# Designing a minibinder against an alpha-xylosidase

An arginine stands on a target helix at this site, a long, positively charged side chain beside a patch of leucine and isoleucine. The target was an alpha-xylosidase from Gammaproteobacteria, possibly a single domain of it, and the binder was a 93-residue miniprotein. Every structure here, and every reported gain, loss or neutral effect, was a computational estimate rather than a measurement.

Target sequence: MYLNLDTEIPKLKDRGIKFLGYINPYLVKDYPLYNEAFELGYFAKSKDGDEYLVDFGEFYCGVVDLTNPAAFEWYKNRVIKKEMIDFGLDGWMADFGEYLPVDCTLHSGIDAKKAHNDWPRLWAKTNYEAIKEASKLGEILFFMRA

Starting binder: QRPFKLDIFLDEEKDEIVIVEYDSNGKELYRIRVKFDGTMKATSSRKDAKIEVDKNKVTVNLPGYGLFIIYAIAEINGEKYLLVPLESLRLPQ

Modelled complex:
Amino acid sequence: MYLNLDTEIPKLKDRGIKFLGYINPYLVKDYPLYNEAFELGYFAKSKDGDEYLVDFGEFYCGVVDLTNPAAFEWYKNRVIKKEMIDFGLDGWMADFGEYLPVDCTLHSGIDAKKAHNDWPRLWAKTNYEAIKEASKLGEILFFMRA
Amino acid sequence: QRPFKLDIFLDEEKDEIVIVEYDSNGKELYRIRVKFDGTMKATSSRKDAKIEVDKNKVTVNLPGYGLFIIYAIAEINGEKYLLVPLESLRLPQ
């Protein structure tokens, strides 16, 4: 965890140095944001009706279901705005926009293969709207990796 | 085990950015100093540490901790950015 970075970012910005962070549409299982999204029902599901878990080797992640309007708004406001913009980041890499599992079940009922092809746009939209709604266009940037 | 505590701060007396990571017991693993012209230097108390320092980049490899970390200064649209490797896919609470 960062010890002092939230108080140091403004000082570094005054010296001409900005910060780039990192975000993706996964939440690490059993961490506070995962537990909140789990209780709200905001994850993509497996065929068994449980959360679709992605194996990263040392931990599992849930996939936030951006096709669910409530989950989309929650991630934008609770995660991007609060934990990144309000924290003071000047930008970030928005990663994993191409990695919606094609065999998951979505709240919207949209076919996962179709949603997979639209996922990069949905992921970019979530990040863009957060910056726009926070009145930070032209101040905060993000970029996506292939 | 991934370090739980990363400190990034301005050393106002030396006019440098300091990056320090601590293990779960509070022991310093490595320290990086970044000048505002982008030059960097790094030290580690660990004998197994492999540190590469280039003009605008530091790579820290701590095999005993399974850590491979890159810090860099980038210039994007005339603005300087400190790129920090955020630990994992989670956000702090």
């Amino acid at each position: 965890m960062y010890l002092n970075l939230d108080t140091e970012i403004p000082k570094l910005k005054d010296r001409g140095i900005k910060f780039l962070g990192y975000i993706n549409p996964y939440l690490v299982k059993d961490y506070p944001l995962y537990n909140e999204a789990f209780e709200l029902g905001y994850f993509a599901k497996s065929k068994d009706g449980d959360e679709y878990l992605v194996d990263f080797g040392e931990f599992y992640c849930g996939v936030v279901d951006l096709t669910n309007p409530a989950a989309f708004e929650w991630y934008k406001n609770r995660v991007i705005k609060k934990e990144m913009i309000d924290f003071g980041l000047d930008g970030w890499m928005a990663d994993f926009g191409e990695y919606l599992p094609v065999d998951c079940t979505l709240h919207s009922g949209i076919d996962a293969k179709k949603a997979h092809n639209d996922w990069p746009r949905l992921w970019a939209k979530t990040n863009y709207e957060a910056i726009k709604e926070a009145s930070k266009l032209g101040e905060i940037l993000f970029f996506m990796r292939a | 085990q991934r370090p739980f505590k990363l400190d990034i701060f301005l050393d106002e007396e030396k006019d440098e950015i300091v990056i320090v990571e601590y293990d779960s017991n509070g022991k310093e693993l490595y320290r990086i100093r970044v000048k505002f012209d982008g030059t960097m230097k790094a030290t580690s108390s660990r004998k197994d540490a492999k540190i590469e320092v280039d003009k605008n980049k530091v790579t820290v490899n701590l095999p005993g901790y399974g850590l491979f970390i890159i810090y860099a200064i980038a210039e994007i649209n005339g603005e300087k950015y400190l790129l920090v490797p955020l630990e994992s896919l989670r956000l702090p609470q």

Each round edited the working design, the best binder up to that point, and was compared with it.

## Round 1: Leu89Ala

Binder Leu89, in a helix, rested against target Tyr22. The Leu89Ala variant looked like neither a better nor a worse binder in the prediction, and was set aside. Alanine still reached target Tyr22 and also touched Ile23, suggesting that leucine's bulk was dispensable.

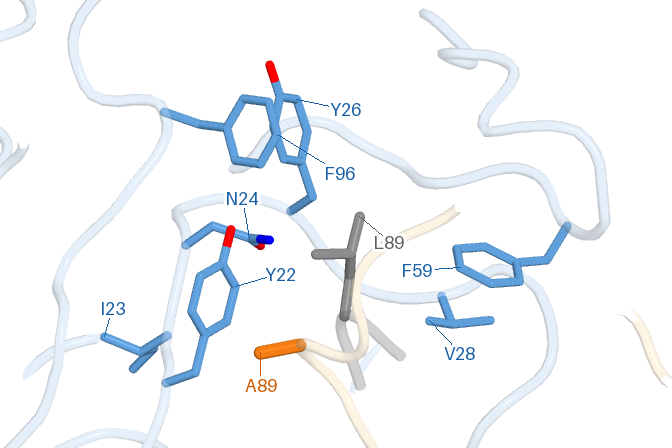
Leu89Ala near target Tyr22 and Ile23, with the old side chain gray, the new one orange and target residues blue. Dashes in these pictures mark polar contacts in a single prediction; the text goes by what most predictions agree on, which may be fewer bonds.

## Round 2: Leu6Asn, Glu79Met, Leu89Ile

Binder Leu6 made backbone hydrogen bonds with target Met1 and Leu3 and leaned on Tyr2. Glu79 formed a salt bridge with target Lys18, and Leu89 met target Tyr22. Together the edits appeared to impair predicted binding and were dropped. The variant could not be placed reliably. Polar asparagine may have suited the aromatic neighbour poorly, but no edit was isolated.

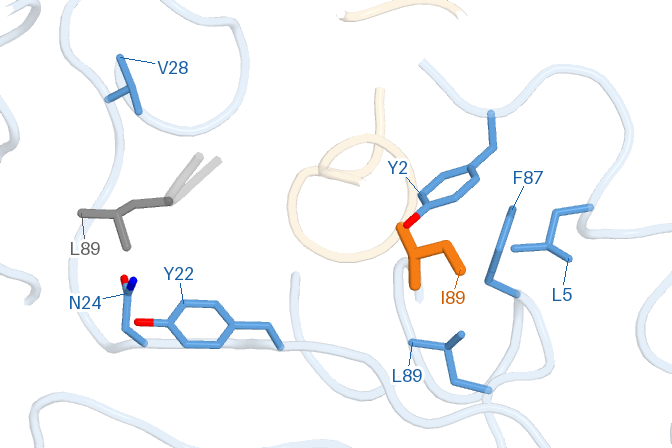
Leu89Ile laid onto the earlier pose, near target Tyr22 and Val28.

## Round 3: Glu79His

This edit replaced the binder strand glutamate that paired with target Lys18. Glu79His left the modelled complex about as stable as before and was not kept. Histidine lay against the lysine without a salt bridge, so the charge pair was probably optional.

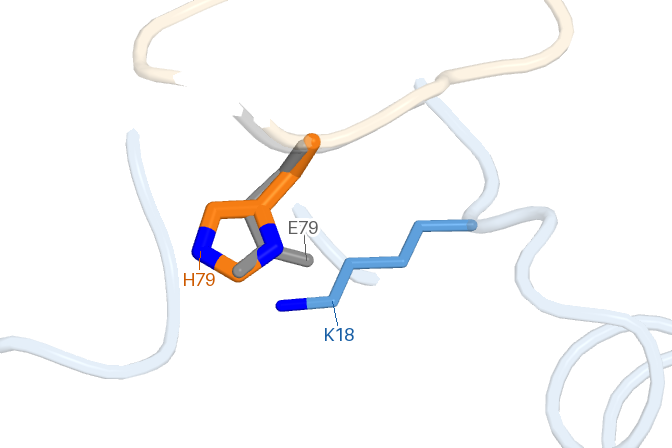
Glu79His beside target Lys18.

## Round 4: Ile8Val

Ile8, in the binder's first strand, touched target Leu5 and Phe19. For Ile8Val, the model expected binding to hold, and isoleucine stayed. Valine kept both partners. Elsewhere, binder Leu10 and Phe36 lost target Leu12, while binder Ile73 gained target Ile17. A smaller branched hydrophobe evidently sufficed.

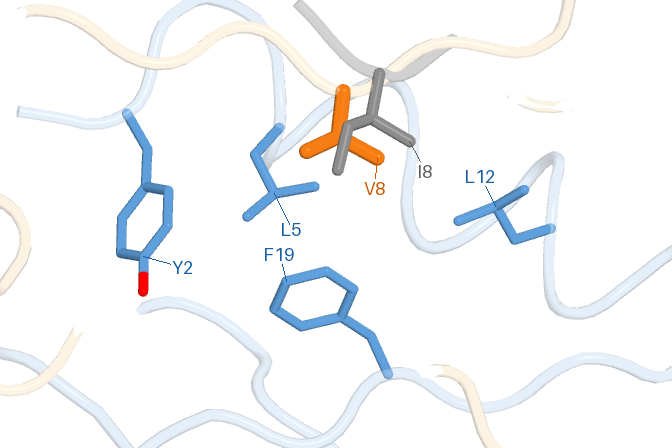
Ile8Val near target Leu5 and Phe19.

## Round 5: Phe36Ile, Lys80Val, Pro92Asp

Binder Phe36, in a loop, covered target Leu12, Arg15 and Ile17. Lys80 touched target Ile17 and hydrogen-bonded to Lys18 backbone to backbone, while Pro92 grazed target Glu83. The variant looked like a far worse binder in the prediction and was discarded. No dependable binding arrangement emerged. Losing the broad aromatic ring was one plausible cause among the three.

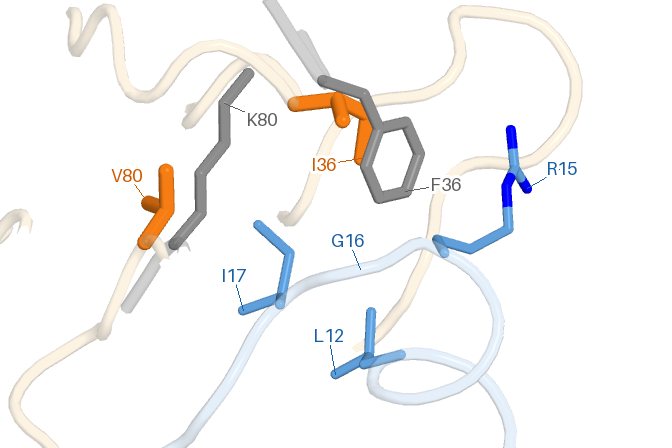
Lys80Val and Phe36Ile near target Leu12, Arg15 and Ile17.

## Round 6: Leu10Asn, Arg90His, Gln93Glu

Binder Leu10 touched target Leu12 and made a backbone hydrogen bond to Glu8. Arg90 brushed target Tyr31, and Gln93 brushed Pro32 and Leu33. The edits appeared to weaken computed binding and were rejected.

Asn10 kept the hydrogen bond but lost target Leu12, His90 skimmed Val28, and Glu93 had no lasting partner. Binder Ile76 gained target Leu141, but Phe4 and Lys5 let go of target Met1 and Leu3. The first strand may have loosened, though no single edit could be blamed.

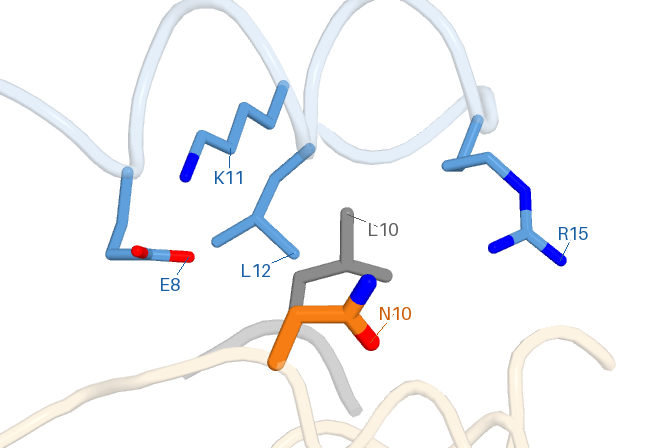
Leu10Asn near target Glu8 and Leu12.

## Round 7: Asp7Trp, Lys80Trp, Tyr81Lys

Binder Asp7 touched target Leu3 and hydrogen-bonded to Asn4. Lys80 lay along target Ile17 and Lys18, and Tyr81 rested on Lys18 and Leu20. The combination greatly destabilized the modelled complex and was abandoned. Its position on the target was uncertain. Bulky tryptophans may have crowded the strands, or the new lysine may have repelled target Lys18.

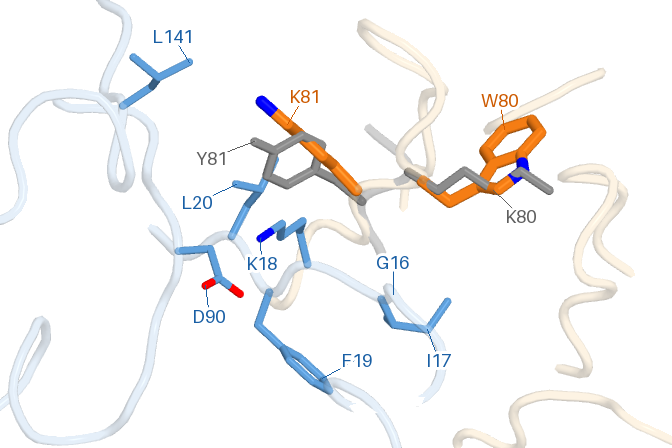
Tyr81Lys and Lys80Trp near target Ile17, Lys18 and Leu20.

## Round 8: Leu10Phe

Binder Leu10, the neighbour of target Glu8 and Leu12, now changed alone. For Leu10Phe, the model expected binding to fall, so leucine stayed. The ring kept both contacts and added target Arg15, but the binder shifted, Phe4 lost its backbone bond to target Met1, and Phe36 lost target Leu12. The extra bulk probably disturbed the fit.

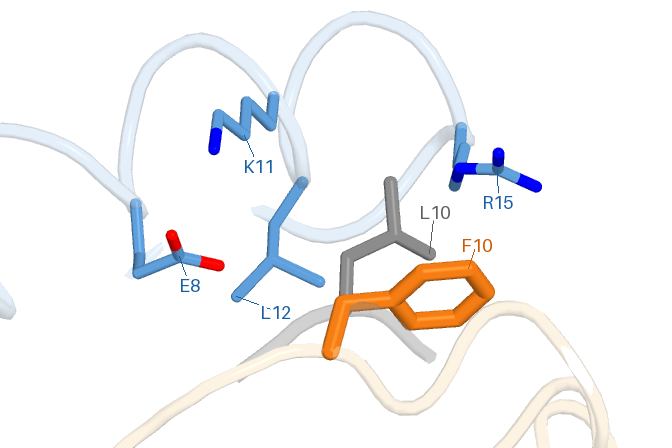
Leu10Phe near target Leu12 and Arg15.

## Round 9: Lys80Met

Binder Lys80 met target Ile17 and bonded to the Lys18 backbone. The Lys80Met variant looked about equal in predicted binding and was not adopted. Methionine preserved both interactions, although the binder moved and Phe36 lost target Leu12. The positive charge seemed unnecessary.

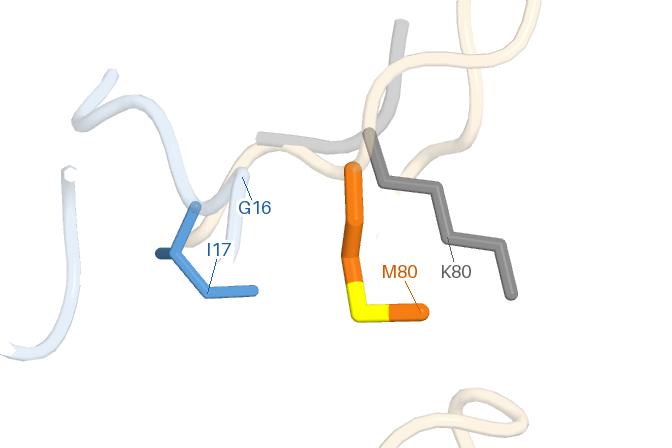
Lys80Met near target Gly16 and Ile17, with the old binder laid onto the new pose.

## Round 10: Asp7Leu

Binder Asp7 sat against target Leu3 and hydrogen-bonded to Asn4. Asp7Leu appeared to impair modelled binding and was dropped. Leucine still touched Leu3, but the bond to Asn4 vanished, as did the one between binder Phe4 and target Met1. Aspartate's polar side chain likely helped secure this strand pairing.

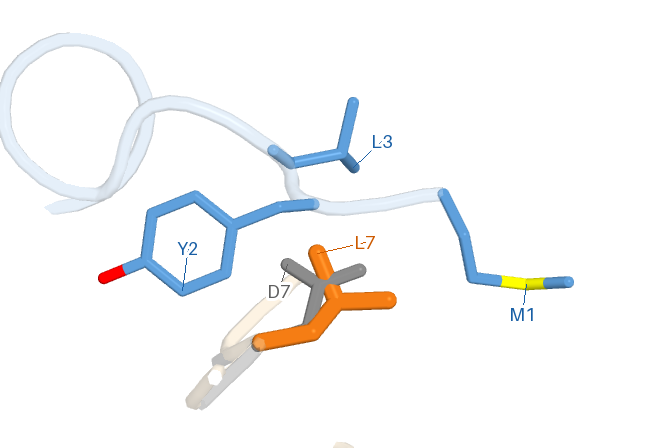
Asp7Leu near target Met1, Tyr2 and Leu3, with the old binder laid onto the new pose.

## Round 11: Asp15Phe

Asp15, in the binder's second strand, formed a salt bridge with target Arg15. Asp15Phe left the predicted stability of the complex essentially unchanged, and aspartate stayed. The ring lay against the arginine, binder Asp7 drew closer to target Asn4, and Phe36 lost target Leu12. Aromatic rings pair well with arginine, which may have offset the missing salt bridge.

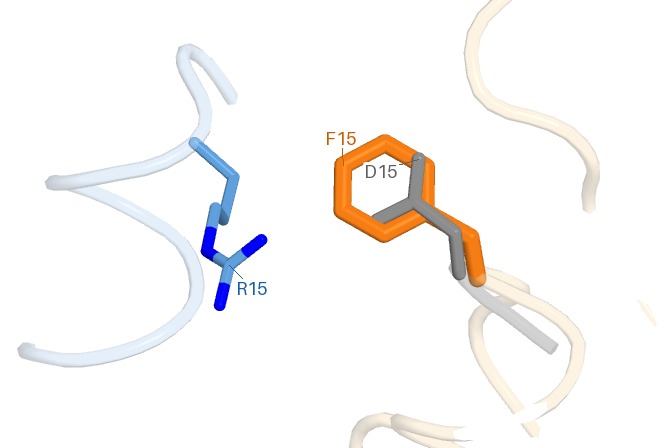
Asp15Phe beside target Arg15.

## Round 12: Lys80Asp

This edit reversed the charge of binder Lys80, next to target Ile17 and Lys18. For Lys80Asp, the model expected binding to hold, and the working design stood. Aspartate lost target Ile17 but kept the backbone bond to Lys18, while binder Asp7 and Phe36 changed contacts as in round 11. With methionine also tolerated, this position seemed to contribute mainly through its backbone.

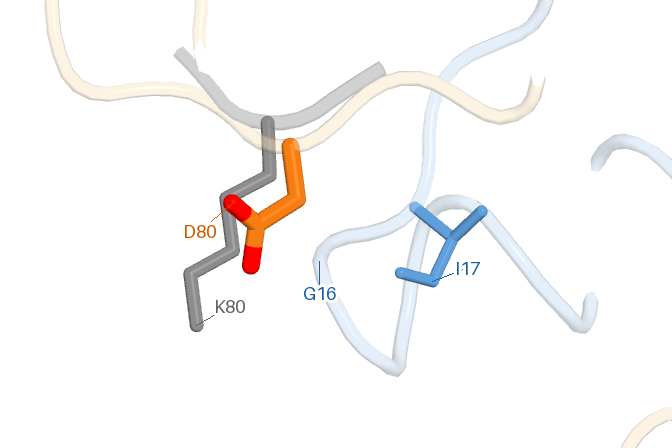
Lys80Asp near target Gly16 and Ile17.

## Round 13: Phe36Glu

Binder Phe36 spanned target Leu12, Arg15 and Ile17. The Phe36Glu variant looked like a worse binder computationally and was rejected. It found no convincing placement. Glutamate could in principle pair with the arginine, but it was probably a poor substitute for a ring over the hydrophobic residues.

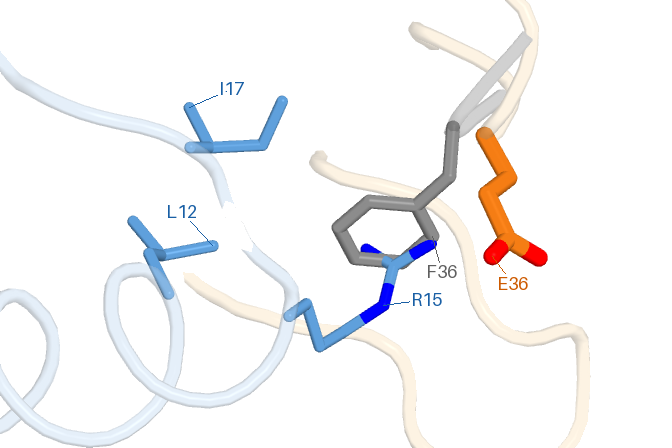
Phe36Glu near target Leu12, Arg15 and Ile17.

## Round 14: Pro92Arg

Pro92, in the binder's helix, only grazed target Glu83. Pro92Arg appeared to improve predicted binding and entered the working design. Arginine had no persistent target partner, and binder Leu10 and Phe36 both lost target Leu12, so the contacts did not explain the gain. Removing proline may have favored the helix.

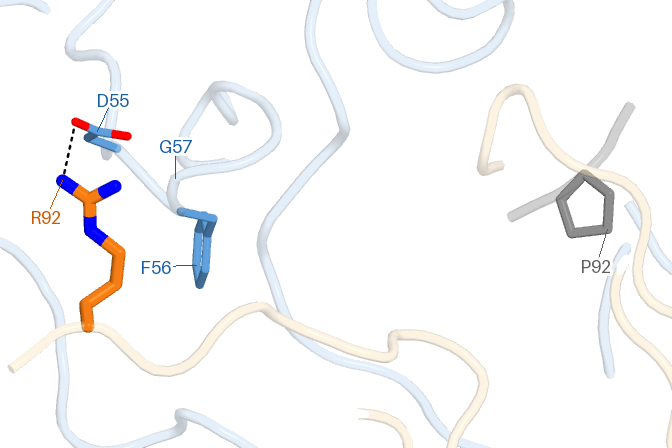
Pro92Arg near target Asp55, Phe56 and Gly57, with the old binder laid onto the new pose.

## Round 15: Tyr81Phe

In the new working design, binder Tyr81 touched target Lys18, Leu20 and Leu141. Tyr81Phe destabilized the computed complex and was not kept. The ring retained Lys18 and Leu20 but lost Leu141. Binder Leu10 regained target Leu12, while Glu12 lost a salt bridge with target Lys11. The hydroxyl apparently helped, perhaps by adding reach or polarity at the patch's edge.

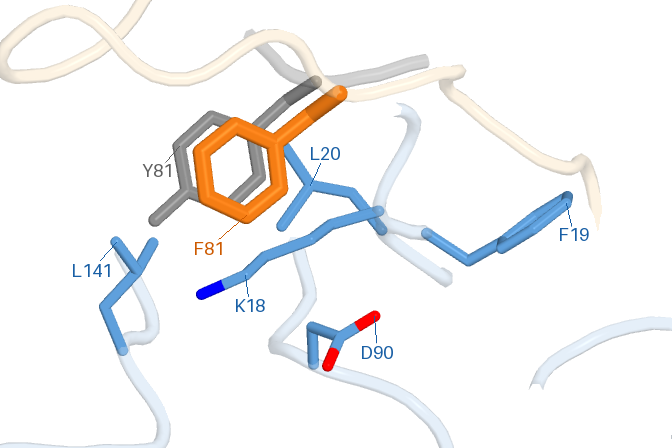
Tyr81Phe near target Lys18, Leu20 and Leu141.

## Round 16: Phe36Lys, Leu86Gly, Leu89Ile

Binder Phe36 now touched target Arg15 and Ile17, Leu86 rested on target Tyr22, and Leu89 had no regular partner. For this trio, the model expected binding to fall sharply, and it was discarded. Lys36 made no lasting contact, Gly86 hardly reached target Tyr22, and Ile89 settled against it. Lysine beside the arginine, or flexible glycine in the helix, could have been responsible.

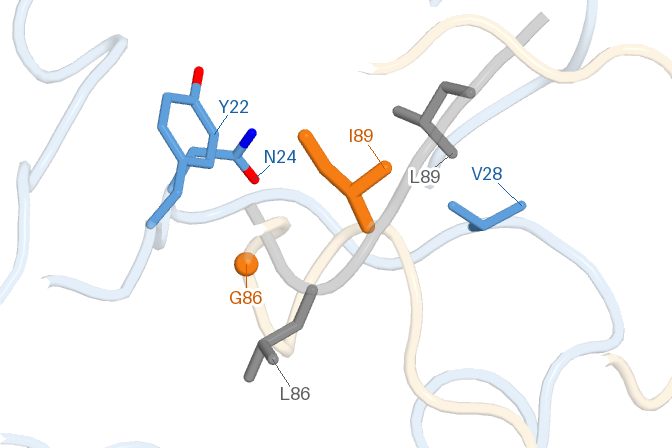
Leu89Ile and Leu86Gly near target Tyr22, with the old binder laid onto the new pose.

## Round 17: Lys5Ala, Val84Ile, Leu86Pro

Binder Lys5 touched target Leu3, and Leu86 touched target Tyr22. Val84, in a loop, met target Phe19 and made a backbone hydrogen bond with Leu20. The variant looked like a better binder in the prediction, and all three edits were carried forward.

Each position kept its partners, and Ile84 also reached target Tyr2. Binder Leu10 and Phe36 regained target Leu12, and Asp7 nestled against Asn4, while Glu12 lost target Lys11 and Tyr81 lost Leu141. Isoleucine may have filled the aromatic patch better, but the credit belonged to the set.

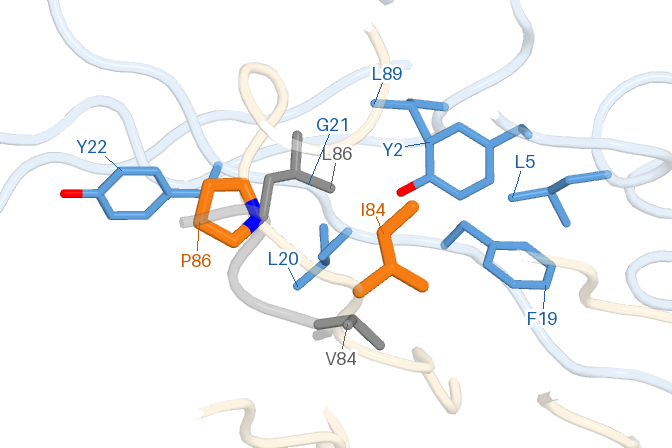
Val84Ile and Leu86Pro near target Tyr2, Phe19 and Tyr22.

## Round 18: Leu83Lys

Leu83, in a binder strand, lay against target Leu20. Leu83Lys appeared to improve modelled binding and joined the working design. Lysine only skimmed Leu20, but neighbouring binder Ile84 gained target Leu5. Easing one contact may have let the next residue seat more deeply.

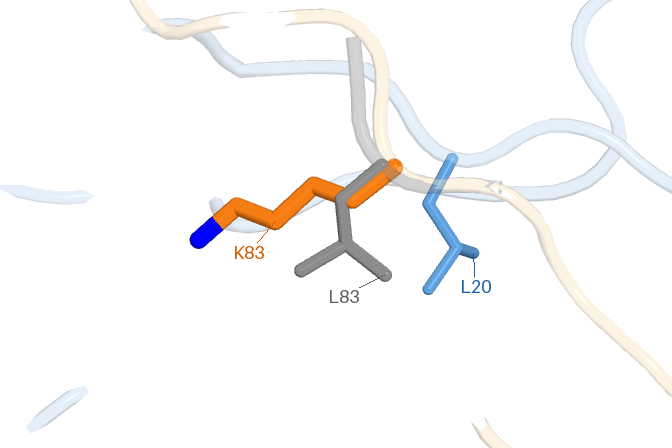
Leu83Lys beside target Leu20.

## Round 19: Glu87Pro

Glu87, in the binder's helix, had no consistent target contact. Glu87Pro destabilized the predicted complex and was rejected. Proline touched target Val79, Glu83 and Met84 as the binder shifted. Binder Lys83 gained target Leu20 and Leu89 gained Val28 and Phe59, but Ile84 lost target Leu5. The new contacts probably failed to compensate for a disturbed fit.

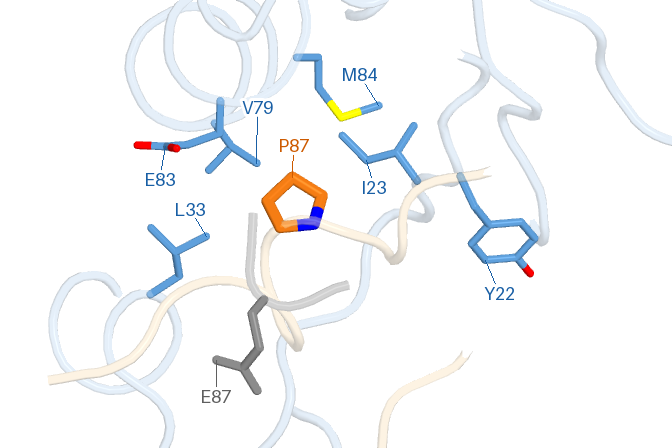
Glu87Pro near target Val79, Glu83 and Met84, with the old binder laid onto the new pose.

## What this target wants

The best design came from round 18 and carried Lys5Ala, Leu83Lys, Val84Ile, Leu86Pro and Pro92Arg. It was predicted to bind far better than the start, with a confidently modelled interface in which binder Arg92 now touched target Tyr2.

Final binder: QRPFALDIFLDEEKDEIVIVEYDSNGKELYRIRVKFDGTMKATSSRKDAKIEVDKNKVTVNLPGYGLFIIYAIAEINGEKYLKIPPESLRLRQ

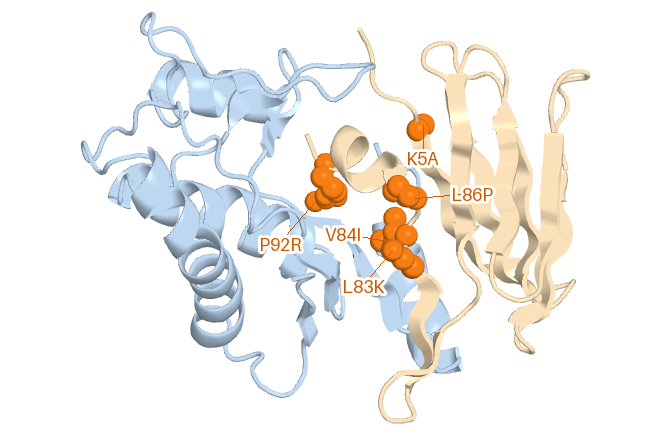
The final complex, with the target pale blue, the binder pale orange and side chains that differ from the start as orange spheres.

The predictions favored an interface built on backbone pairing: binder Phe4 and Leu6 with target Met1 and Leu3, and binder residues 80, 82 and 84 with target Lys18 and Leu20. Around it, they favored binder Phe36 over target Leu12, Arg15 and Ile17, a hydrogen-bonding aspartate at 7, leucine at 10 and tyrosine at 81. The best design also had lysine at 83, arginine at 92 and a branched hydrophobe at 84 among target Tyr2, Leu5 and Phe19, though that isoleucine was never tested alone.

Binder positions 8, 15, 79, 80 and 89 tolerated the single edits tried, and neither starting salt bridge seemed essential. The predictions disfavored charge at 36, leucine at 7, phenylalanine at 10 or 81, and proline at 87. Extra contacts that came with a shifted binder brought no predicted benefit.